Scientist: The surface this antibody Fv covers includes the N-terminal loop of a YgiT-type zinc finger domain-containing protein from unclassified Spirochaetota, along with neighbouring strands and a helix.

The target sequence, possibly one domain of the protein, is: MNIKQCPLCHNEVILGTALFSAELGEGVLIVKNVPATICPVCGEKWFDHETMIKLEAVADNARSRHALIEVVAFDAA

The starting design is: VH: EVKLLESGGGLVKPGGSLKLSCTASGIFLSLSANSWVRQIPEKRLEWVASIFQSGGIQYPDSVAGRFTISRDNVRNILYLQMSSLRSEDTALYYCARDSVLDYWGQGTLVTVSS VL: DIVMTQAAFSNPVTLGTSASISCRSTKSLLTSKGVDFLYWYLQKPGQSPQLLIYQGTNLESGVPNRFSSSGSGTDFTLRISRVEAEDVGVYYCAQTRQRPLTFGGGTKLEIK

In silico complex, binder last:
């Protein structure tokens, strides 16, 4: 998705990275440096479909290993 | 694969209440804005509610004060609590992802009739 | 509220020819940054709406490039080159320039 202005506040968006966190039942996952399109004014973020699939895969892997705390960097490749 | 599945529709009398659910899989709802959009018989699409990543909420005047959107990020479910229902609320209710509505569920039918 | 207006039907088209669907808004959708907050959706028979074009002329991922949108401000046209049987359905324009989000009434594309 290639938006140039925030659909909510109309300010220009930026390309950047975001922190993702989720509870996995027994544990917590933190994924750093997730690529995102960001509205710097209202803070809304947009992730492309491939990025969201990768986040689900990282969460599934951590869940299957019963990770208590997992902190990883996002693998854009 | 992203899937959005609405449930909780049905027949209800005017003045009644109903709570809709949208269960998401293949994505975390907390990664985007989430919306409810309804389709009035055969043609018309009408935006009903949005909840943003920040927790900010918007409604059109037609449902403000009667409908409440909420999201459970742990269970990954979007809700629409409807009250003081009217015959004009009869529609197929979709949940949709993102502020640009790039993915839609299949809808759940709400019928308001005496 | 911004009213989005579409004709209910397009002229039936022959497979492989071009179709055009018009949309008008009661207020300009163009921002000072040069973006039209205009969207196009297709609802195929028995299906949910699907996004085709966002913020003016941007083609959504997976949508064939024979779909395009032109126009700016208050007048917009969705063009479908080389119409295929799978293009049958109702096309909606929508705007996010101003709350509430509003949709056009839909234009049904028919194959002759």
């Amino acid at each position: 998705m290639n938006i140039k202005q925030c659909p909510l506040c109309h300010n220009e968006v930026i390309l950047g990275t975001a922190l993702f966190s989720a509870e996995l039942g027994e544990g917590v996952l933190i994924v750093k440096n997730v690529p995102a399109t960001i509205c710097p004014v209202c803070g809304e973020k947009w992730f492309d479909h491939e990025t969201m699939i990768k986040l689900e895969a990282v969460a599934d892997n951590a869940r299957s290993r019963h990770a208590l705390i997992e902190v990883v960097a996002f693998d854009a490749a | 694969e992203v899937k959005l599945l609405e449930s909780g529709g049905g027949l209800v009398k005017p003045g009644g209440s109903l709570k809709l659910s949208c269960t998401a899989s293949g994505i975390f709802l907390s990664l985007s804005a989430n919306s409810w959009v309804r389709q009035i018989p055969e043609k018309r699409l009408e935006w009903v509610a949005s909840i943003f990543q920040s927790g900010g909420i918007q409604y059109p005047d037609s449902v403000a004060g009667r409908f409440t959107i909420s999201r459970d990020n742990v269970r990954n479910i979007l809700y629409l609590q409807m009250s003081s229902l009217r015959s004009e609320d009869t529609a197929l209710y979709y949940c949709a992802r993102d502020s640009v509505l790039d993915y839609w569920g299949q809808g759940t039918l709400v019928t308001v009739s005496s | 509220d911004i009213v989005m207006t579409q004709a209910a039907f397009s002229n039936p088209v022959t497979l492989g020819t071009s179709a055009s669907i018009s949309c008008r808004s009661t207020k300009s959708l163009l921002t000072s940054k040069g973006v039209d907050f205009l969207y196009w959706y297709l609802q195929k028979p028995g299906q949910s709406p699907q996004l085709l074009i966002y913020q003016g002329t941007n083609l959504e991922s997976g949508v064939p490039n024979r779909f395009s949108s032109s126009g700016s401000g208050t007048d917009f046209t969705l063009r479908i080159s080389r119409v295929e049987a799978e293009d049958v359905g109702v096309y909606y324009c929508a705007q996010t320039r101003q709350r509430p989000l509003t949709f056009g009434g839909g234009t049904k594309l028919e194959i002759k």

How should I read the results?

Colleague: Every structure and outcome here is a model's prediction, untested by experiment. Numbering runs sequentially along each chain, without an antibody scheme. Binder residues are labelled heavy-chain or light-chain, and the others are the target's. Each step is compared with the baseline, the best design so far.

Scientist: What does light-chain Asn58Glu, in CDR-L2, do?

Colleague: It is predicted to strengthen binding, and becomes the baseline. The asparagine only grazes the target's Asn2, whereas glutamate rests against it and forms a hydrogen bond. The extra reach probably lets it engage this polar part of the loop.

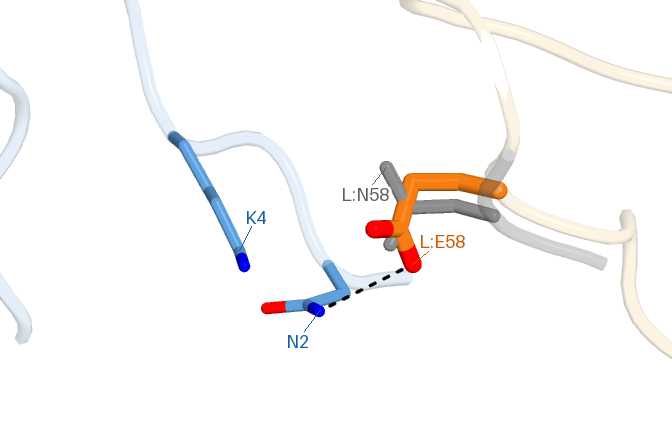
Light-chain Asn58Glu beside Asn2 and Lys4, with the old side chain gray, the new one orange and target residues blue. Each close-up shows one of several predicted models, with close polar atoms joined by dashes; some don't hold up in repeat predictions, and the text doesn't count them.

Scientist: And heavy-chain Gly26Arg in CDR-H1 with heavy-chain Phe52Gly in CDR-H2?

Colleague: That pair is expected to hurt, so the baseline stands. The phenylalanine lies against the target's Leu8 and Glu44. Glycine leaves Leu8 and scarcely reaches Glu44, and heavy-chain Gln53 stops packing there too. The arginine merely brushes Met52 and Glu56, much as the glycine it replaces brushes Glu56. Removing a whole side chain may be the cost, but neither change is tested alone.

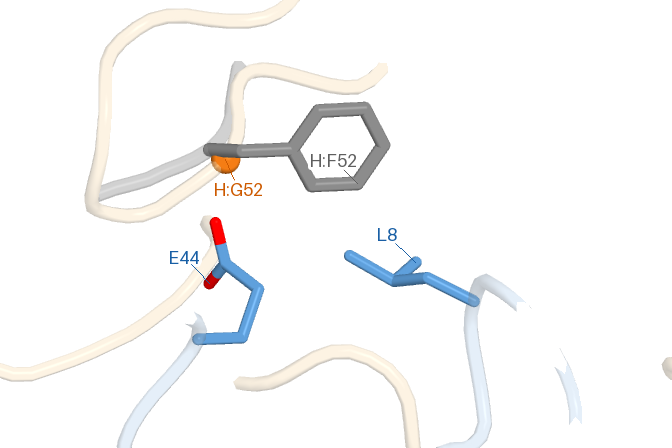
Heavy-chain Phe52Gly with the target's Leu8 and Glu44.

Scientist: What about heavy-chain Leu31Asp, in CDR-H1, together with heavy-chain Gln53Val, in CDR-H2?

Colleague: This variant is less likely to bind, by the model, and is dropped. The leucine fills a hydrophobic patch of Phe20, Phe47, Met52 and Leu55, which aspartate abandons for a salt bridge with Lys45. Valine lies against Gly43 and Glu44 but lacks the glutamine's hydrogen bonds to Glu44 and the Lys45 backbone. The pose shifts, moving heavy-chain Phe28 off Phe20, Glu56 and Ala59. One salt bridge apparently cannot repay all that.

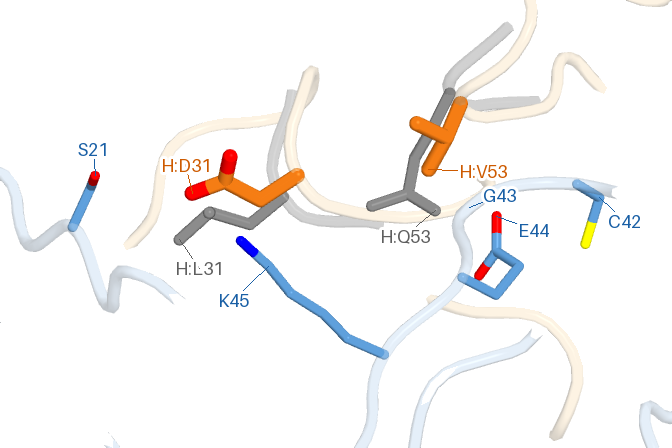
Heavy-chain Gln53Val and Leu31Asp near the target's Ser21, Cys42, Gly43, Glu44 and Lys45, with the old binder overlaid on the new pose.

Scientist: How do heavy-chain Phe52Ser and heavy-chain Arg97Leu, in CDR-H3, fare together?

Colleague: Predicted binding is about the same, and neither is kept. Serine trades the ring's packing for a hydrogen bond to the target's Glu44. Leucine loses the arginine's contact with Met52, but heavy-chain Tyr103 moves in there, so gains may offset losses. Heavy-chain Gln53 again stops packing on Glu44, which suggests that loss is tolerable.

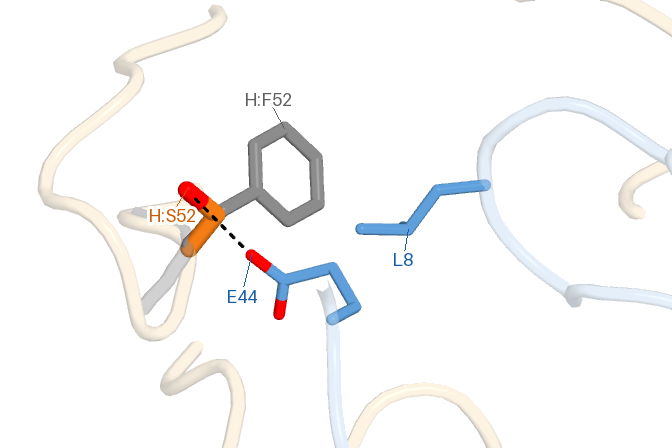
Heavy-chain Phe52Ser alongside the target's Leu8 and Glu44.

Scientist: Suppose we combine heavy-chain Phe28Asp, in CDR-H1, with light-chain Tyr39Lys, in CDR-L1?

Colleague: They are predicted to weaken binding greatly, and both are discarded. In the baseline, the phenylalanine covers the target's Phe20, Ala22, Glu56 and Ala59, while the tyrosine just skims Pro7. The variant has no reliable placement, so its contacts are unknown. Aspartate might be repelled by Glu56, or lysine might disturb the antibody itself.

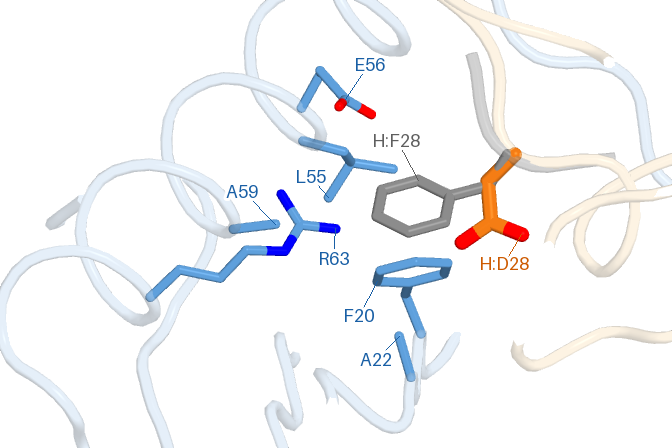
Heavy-chain Phe28Asp overlaid on the baseline pose, among the target's Phe20, Ala22, Leu55, Glu56, Ala59 and Arg63.

Scientist: What happens with heavy-chain Phe28Thr and heavy-chain Leu31Asn?

Colleague: Together they are expected to help, and both enter the baseline. Threonine keeps contact with the target's Phe20 and Ala22 and hydrogen-bonds to Glu56 through both backbone and side chain. Asparagine gives up much of the leucine's hydrophobic patch, but touches Phe20 and Lys45 and bonds to the Ser21 backbone.

Elsewhere, heavy-chain Gln53 gains a hydrogen bond to Glu44, and heavy-chain Tyr103 replaces heavy-chain Arg97 against Met52. Neutral polar groups seem to suit this mixed surface, though the credit belongs to the pair.

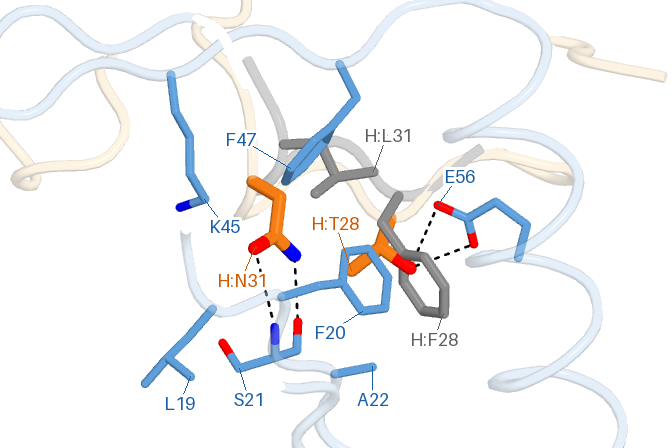
Heavy-chain Phe28Thr and Leu31Asn with the target's Leu19, Phe20, Ser21, Ala22, Lys45, Phe47 and Glu56.

Scientist: How about heavy-chain Ala33Tyr in CDR-H1, plus light-chain Thr96Arg in CDR-L3?

Colleague: By the model, that design is less likely to bind, so we leave it. The alanine hardly meets the target's Glu44, while tyrosine reaches Leu8. Arginine retains the threonine's backbone hydrogen bond to His10 and adds contact with Pro7. Heavy-chain Ser99 gains packing on Trp46, and heavy-chain Val100 loses Met1. These mostly added contacts don't explain the decline, though two larger side chains could crowd the interface.

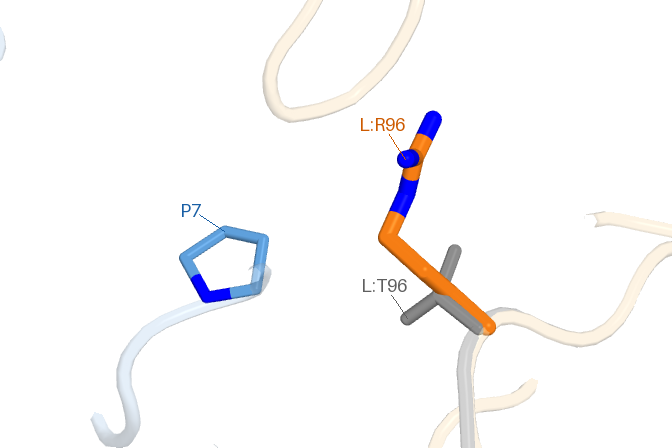
Light-chain Thr96Arg next to the target's Pro7.

Scientist: And heavy-chain Thr28Val with light-chain Phe37Trp, in CDR-L1?

Colleague: The pair is expected to hurt badly and is not carried forward. No dependable pose emerges. Valine resembles threonine in shape but lacks the hydroxyl that bonds to the target's Glu56. The phenylalanine sits against Gln5, Cys6, Pro7 and His10, where tryptophan may be too bulky. Either change could be responsible.

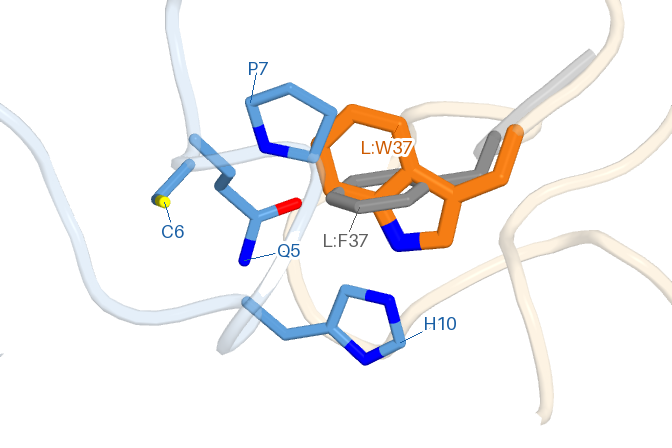
Light-chain Phe37Trp with the target's Gln5, Cys6, Pro7 and His10.

Scientist: What does light-chain Thr31Leu, also in CDR-L1, do by itself?

Colleague: It makes the design far less likely to bind, by the model, so threonine stays. That residue both packs against the target's Gln5 and hydrogen-bonds to it. With leucine, the model cannot settle on a complex. This change stands alone, so the position clearly matters to the prediction, probably through the hydroxyl, the small size or both.

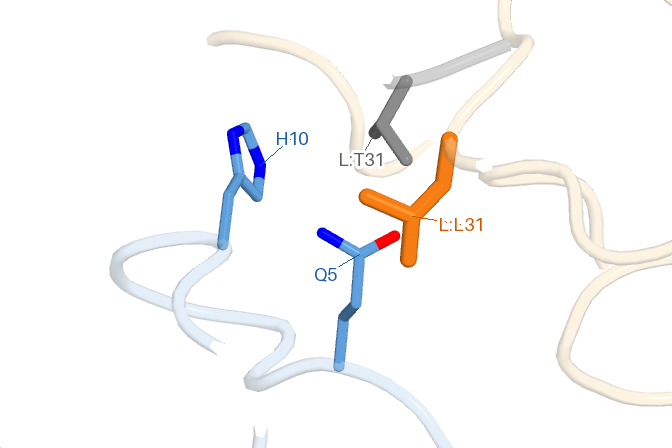
Light-chain Thr31Leu overlaid on the baseline pose, near the target's Gln5 and His10.

Scientist: What about heavy-chain Tyr103Phe, in CDR-H3?

Colleague: Predicted binding hardly moves, and the tyrosine remains. It hydrogen-bonds to the target's His49 and leans on Met52, whereas phenylalanine holds no lasting contact. Heavy-chain Ser99 picks up Leu8 meanwhile. The tyrosine's contacts with the helix appear dispensable.

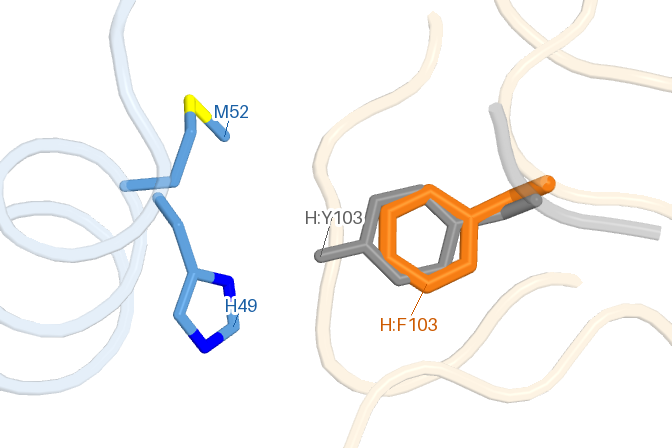
Heavy-chain Tyr103Phe beside the target's His49 and Met52.

Scientist: Take heavy-chain Ser99Ile, in CDR-H3, with light-chain Thr57Asp, in CDR-L2. What follows?

Colleague: The combination is predicted to strengthen binding and becomes the baseline. Serine touches the target's Pro7 and hydrogen-bonds to Trp46. Isoleucine gives up that bond but covers both Pro7 and Leu8, a natural match for a nonpolar side chain. Aspartate forms a salt bridge with Lys4, where threonine has no stable partner, and the backbone of light-chain Gln55 also gains a bond to Lys4. Both changes look sensible, but their shares cannot be separated.

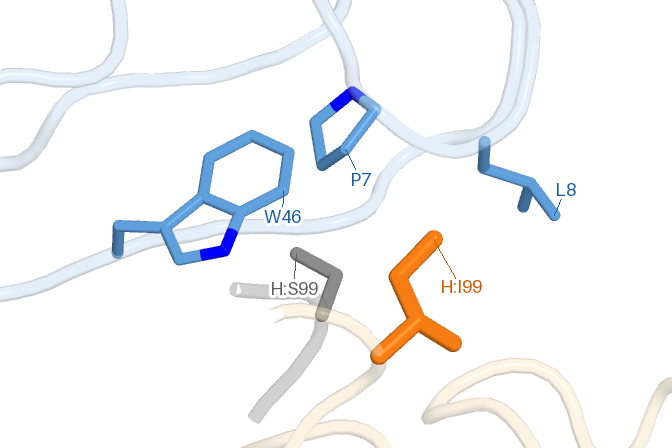
Heavy-chain Ser99Ile with the target's Pro7, Leu8 and Trp46.

Scientist: How do heavy-chain Ala33Ser and heavy-chain Gln58Ser, in CDR-H2, compare?

Colleague: They are expected to make little difference, and the baseline holds. The first serine, like alanine, only grazes the target's Glu44. The second loses the glutamine's faint touch on Leu8. Heavy-chain Val100 gains Pro7, while heavy-chain Asp98 comes near the like-charged Glu44. Both changed positions seem marginal to the interface with these side chains.

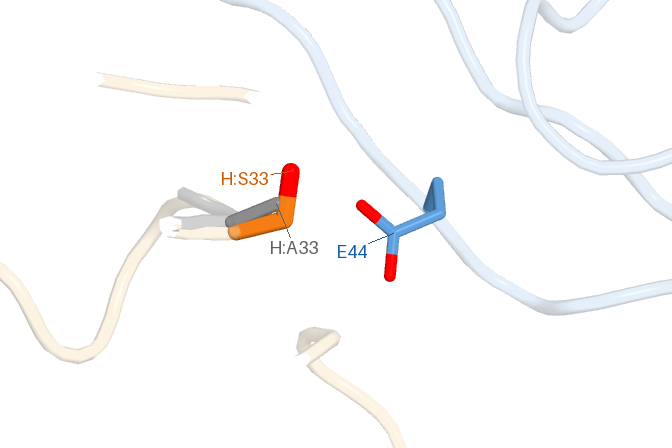
Heavy-chain Ala33Ser near the target's Glu44.

Scientist: And heavy-chain Asn31Asp with light-chain Val35Thr, in CDR-L1?

Colleague: Binding is predicted to weaken sharply, with no trustworthy pose, so both are set aside. The asparagine contacts the target's Phe20 and Lys45 and bonds to the Ser21 backbone. Aspartate cannot donate a side-chain hydrogen bond, and brings charge beside an aromatic ring. Threonine adds polarity where valine rests on Lys4 and Gln5. Both designs with this aspartate fare worse, but each carries another change.

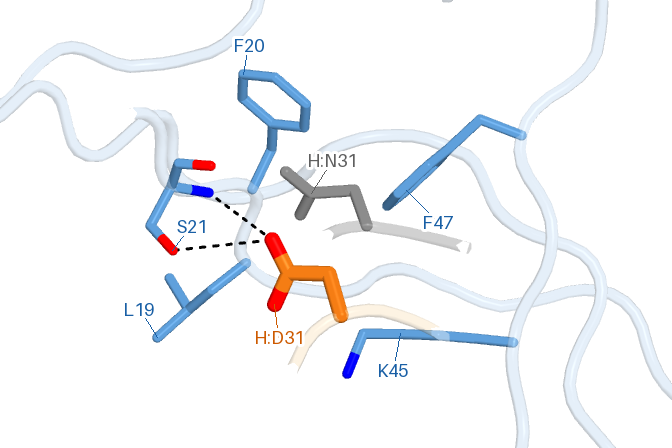
Heavy-chain Asn31Asp among the target's Leu19, Phe20, Ser21, Lys45 and Phe47.

Scientist: What does heavy-chain Phe52Thr do alone?

Colleague: The design is about as likely to bind, by the model, and phenylalanine is retained. Threonine still contacts the target's Leu8 and Glu44, and heavy-chain Val100 gains Pro7. Taken with the serine result, this suggests the ring is unnecessary. Only the design with glycine here falls behind.

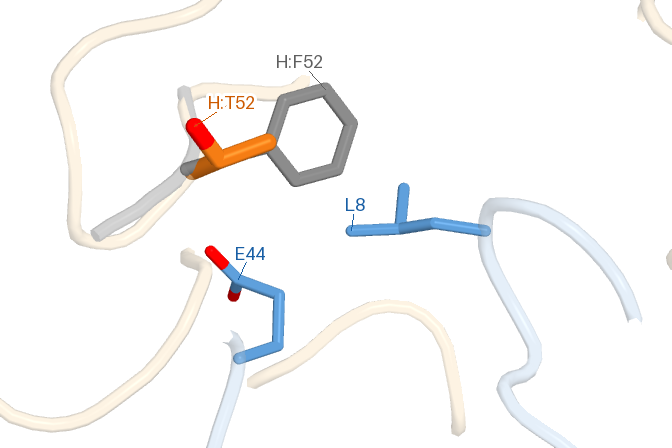
Heavy-chain Phe52Thr with the target's Leu8 and Glu44.

Scientist: What about heavy-chain Asp102Glu, in CDR-H3, and light-chain Glu60Thr, in CDR-L2?

Colleague: They are expected neither to help nor to hurt appreciably, and are not adopted. The new glutamate lies against the target's Met1 as the aspartate does, with the same charge. Threonine loses only a glancing contact with Met1, and heavy-chain Val100 again reaches Pro7. Little chemistry changes at the interface.

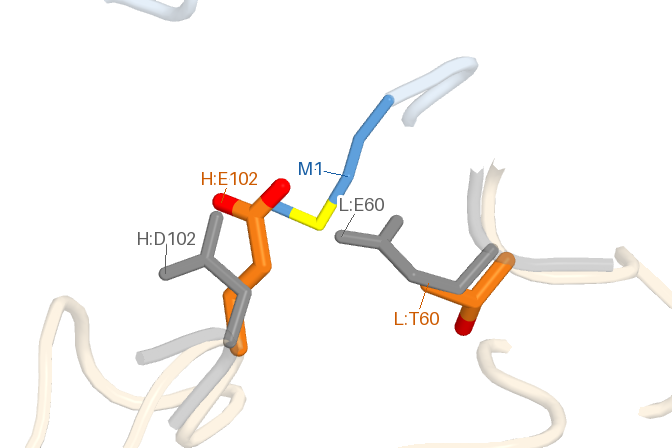
Heavy-chain Asp102Glu and light-chain Glu60Thr around the target's Met1.

Scientist: And heavy-chain Val100Phe, in CDR-H3, with light-chain Glu60Phe?

Colleague: Predicted binding stays roughly level, as does the baseline. The heavy-chain ring extends the valine's contact with the target's Met1 to Ile3, Pro7 and Trp46, and the light-chain ring settles on Met1. However, heavy-chain Asp102 loses Met1, while light-chain Tyr54 and light-chain Gln55 lose Ile3. The rings seem largely to take over surface that is already covered.

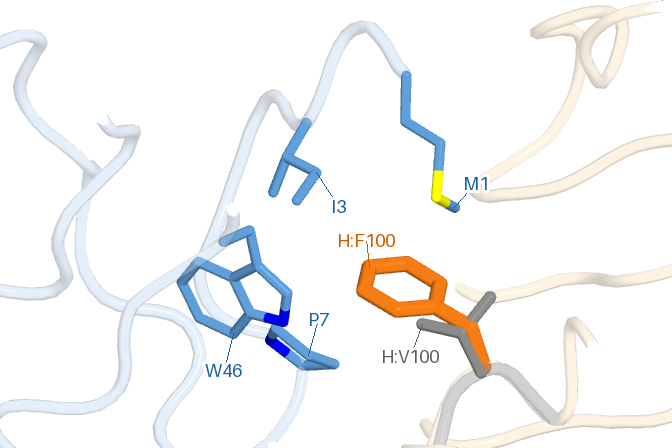
Heavy-chain Val100Phe with the target's Met1, Ile3, Pro7 and Trp46.

Scientist: How does light-chain Arg97Met, in CDR-L3, fare?

Colleague: It leaves the design about equally likely to bind, by the model, and arginine stays. Methionine keeps the backbone hydrogen bond to the target's His10 and replaces the side-chain bond with packing. Light-chain Thr96 loses its backbone bond to His10. The positive charge appears unnecessary here.

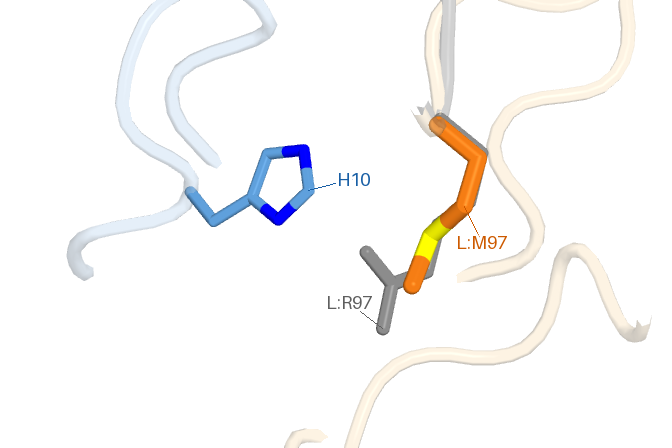
Light-chain Arg97Met beside the target's His10.

Scientist: Which design is best overall?

Colleague: The one carrying heavy-chain Phe28Thr, Leu31Asn and Ser99Ile with light-chain Thr57Asp and Asn58Glu. By the model, it is far more likely to bind than the starting design, and its interface is confidently predicted.

Its sequence is: VH: EVKLLESGGGLVKPGGSLKLSCTASGITLSNSANSWVRQIPEKRLEWVASIFQSGGIQYPDSVAGRFTISRDNVRNILYLQMSSLRSEDTALYYCARDIVLDYWGQGTLVTVSS VL: DIVMTQAAFSNPVTLGTSASISCRSTKSLLTSKGVDFLYWYLQKPGQSPQLLIYQGDELESGVPNRFSSSGSGTDFTLRISRVEAEDVGVYYCAQTRQRPLTFGGGTKLEIK

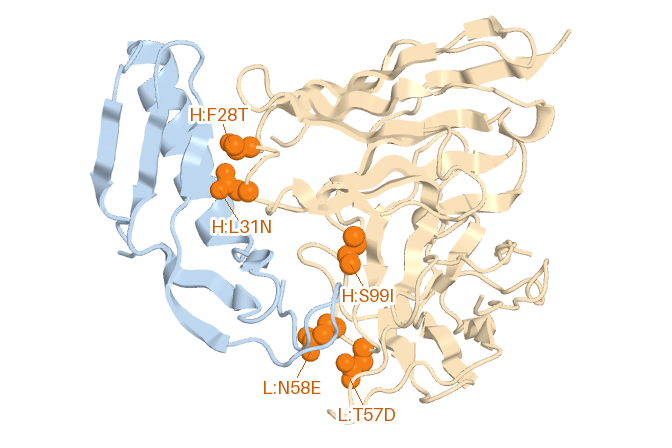
The whole final complex, with the target pale blue, the binder pale orange and side chains that differ from the start as orange spheres.

Scientist: So what does this target want from a binder?

Colleague: The predictions favor a close fit along its N-terminal loop. Acidic side chains at light-chain 57 and 58 both form salt bridges with Lys4 in the final design. Small, polar light-chain Thr31 serves Gln5, supported by light-chain Val35 and light-chain Phe37, while nonpolar heavy-chain Ile99 covers Pro7 and Leu8.

On the strands and helix, they favor neutral hydrogen-bonding residues: heavy-chain Thr28 at Glu56, heavy-chain Asn31 at the Ser21 backbone, and heavy-chain Gln53 at Glu44 and Lys45. Heavy-chain 52 and 103 and light-chain 97 tolerate some variation, and extra aromatic bulk around Met1 brings no predicted gain.

The clearest thing to avoid is leucine at light-chain 31. Aspartate at heavy-chain 28 or 31, valine at heavy-chain 28 and tryptophan at light-chain 37 also look risky, although that evidence comes only from paired changes.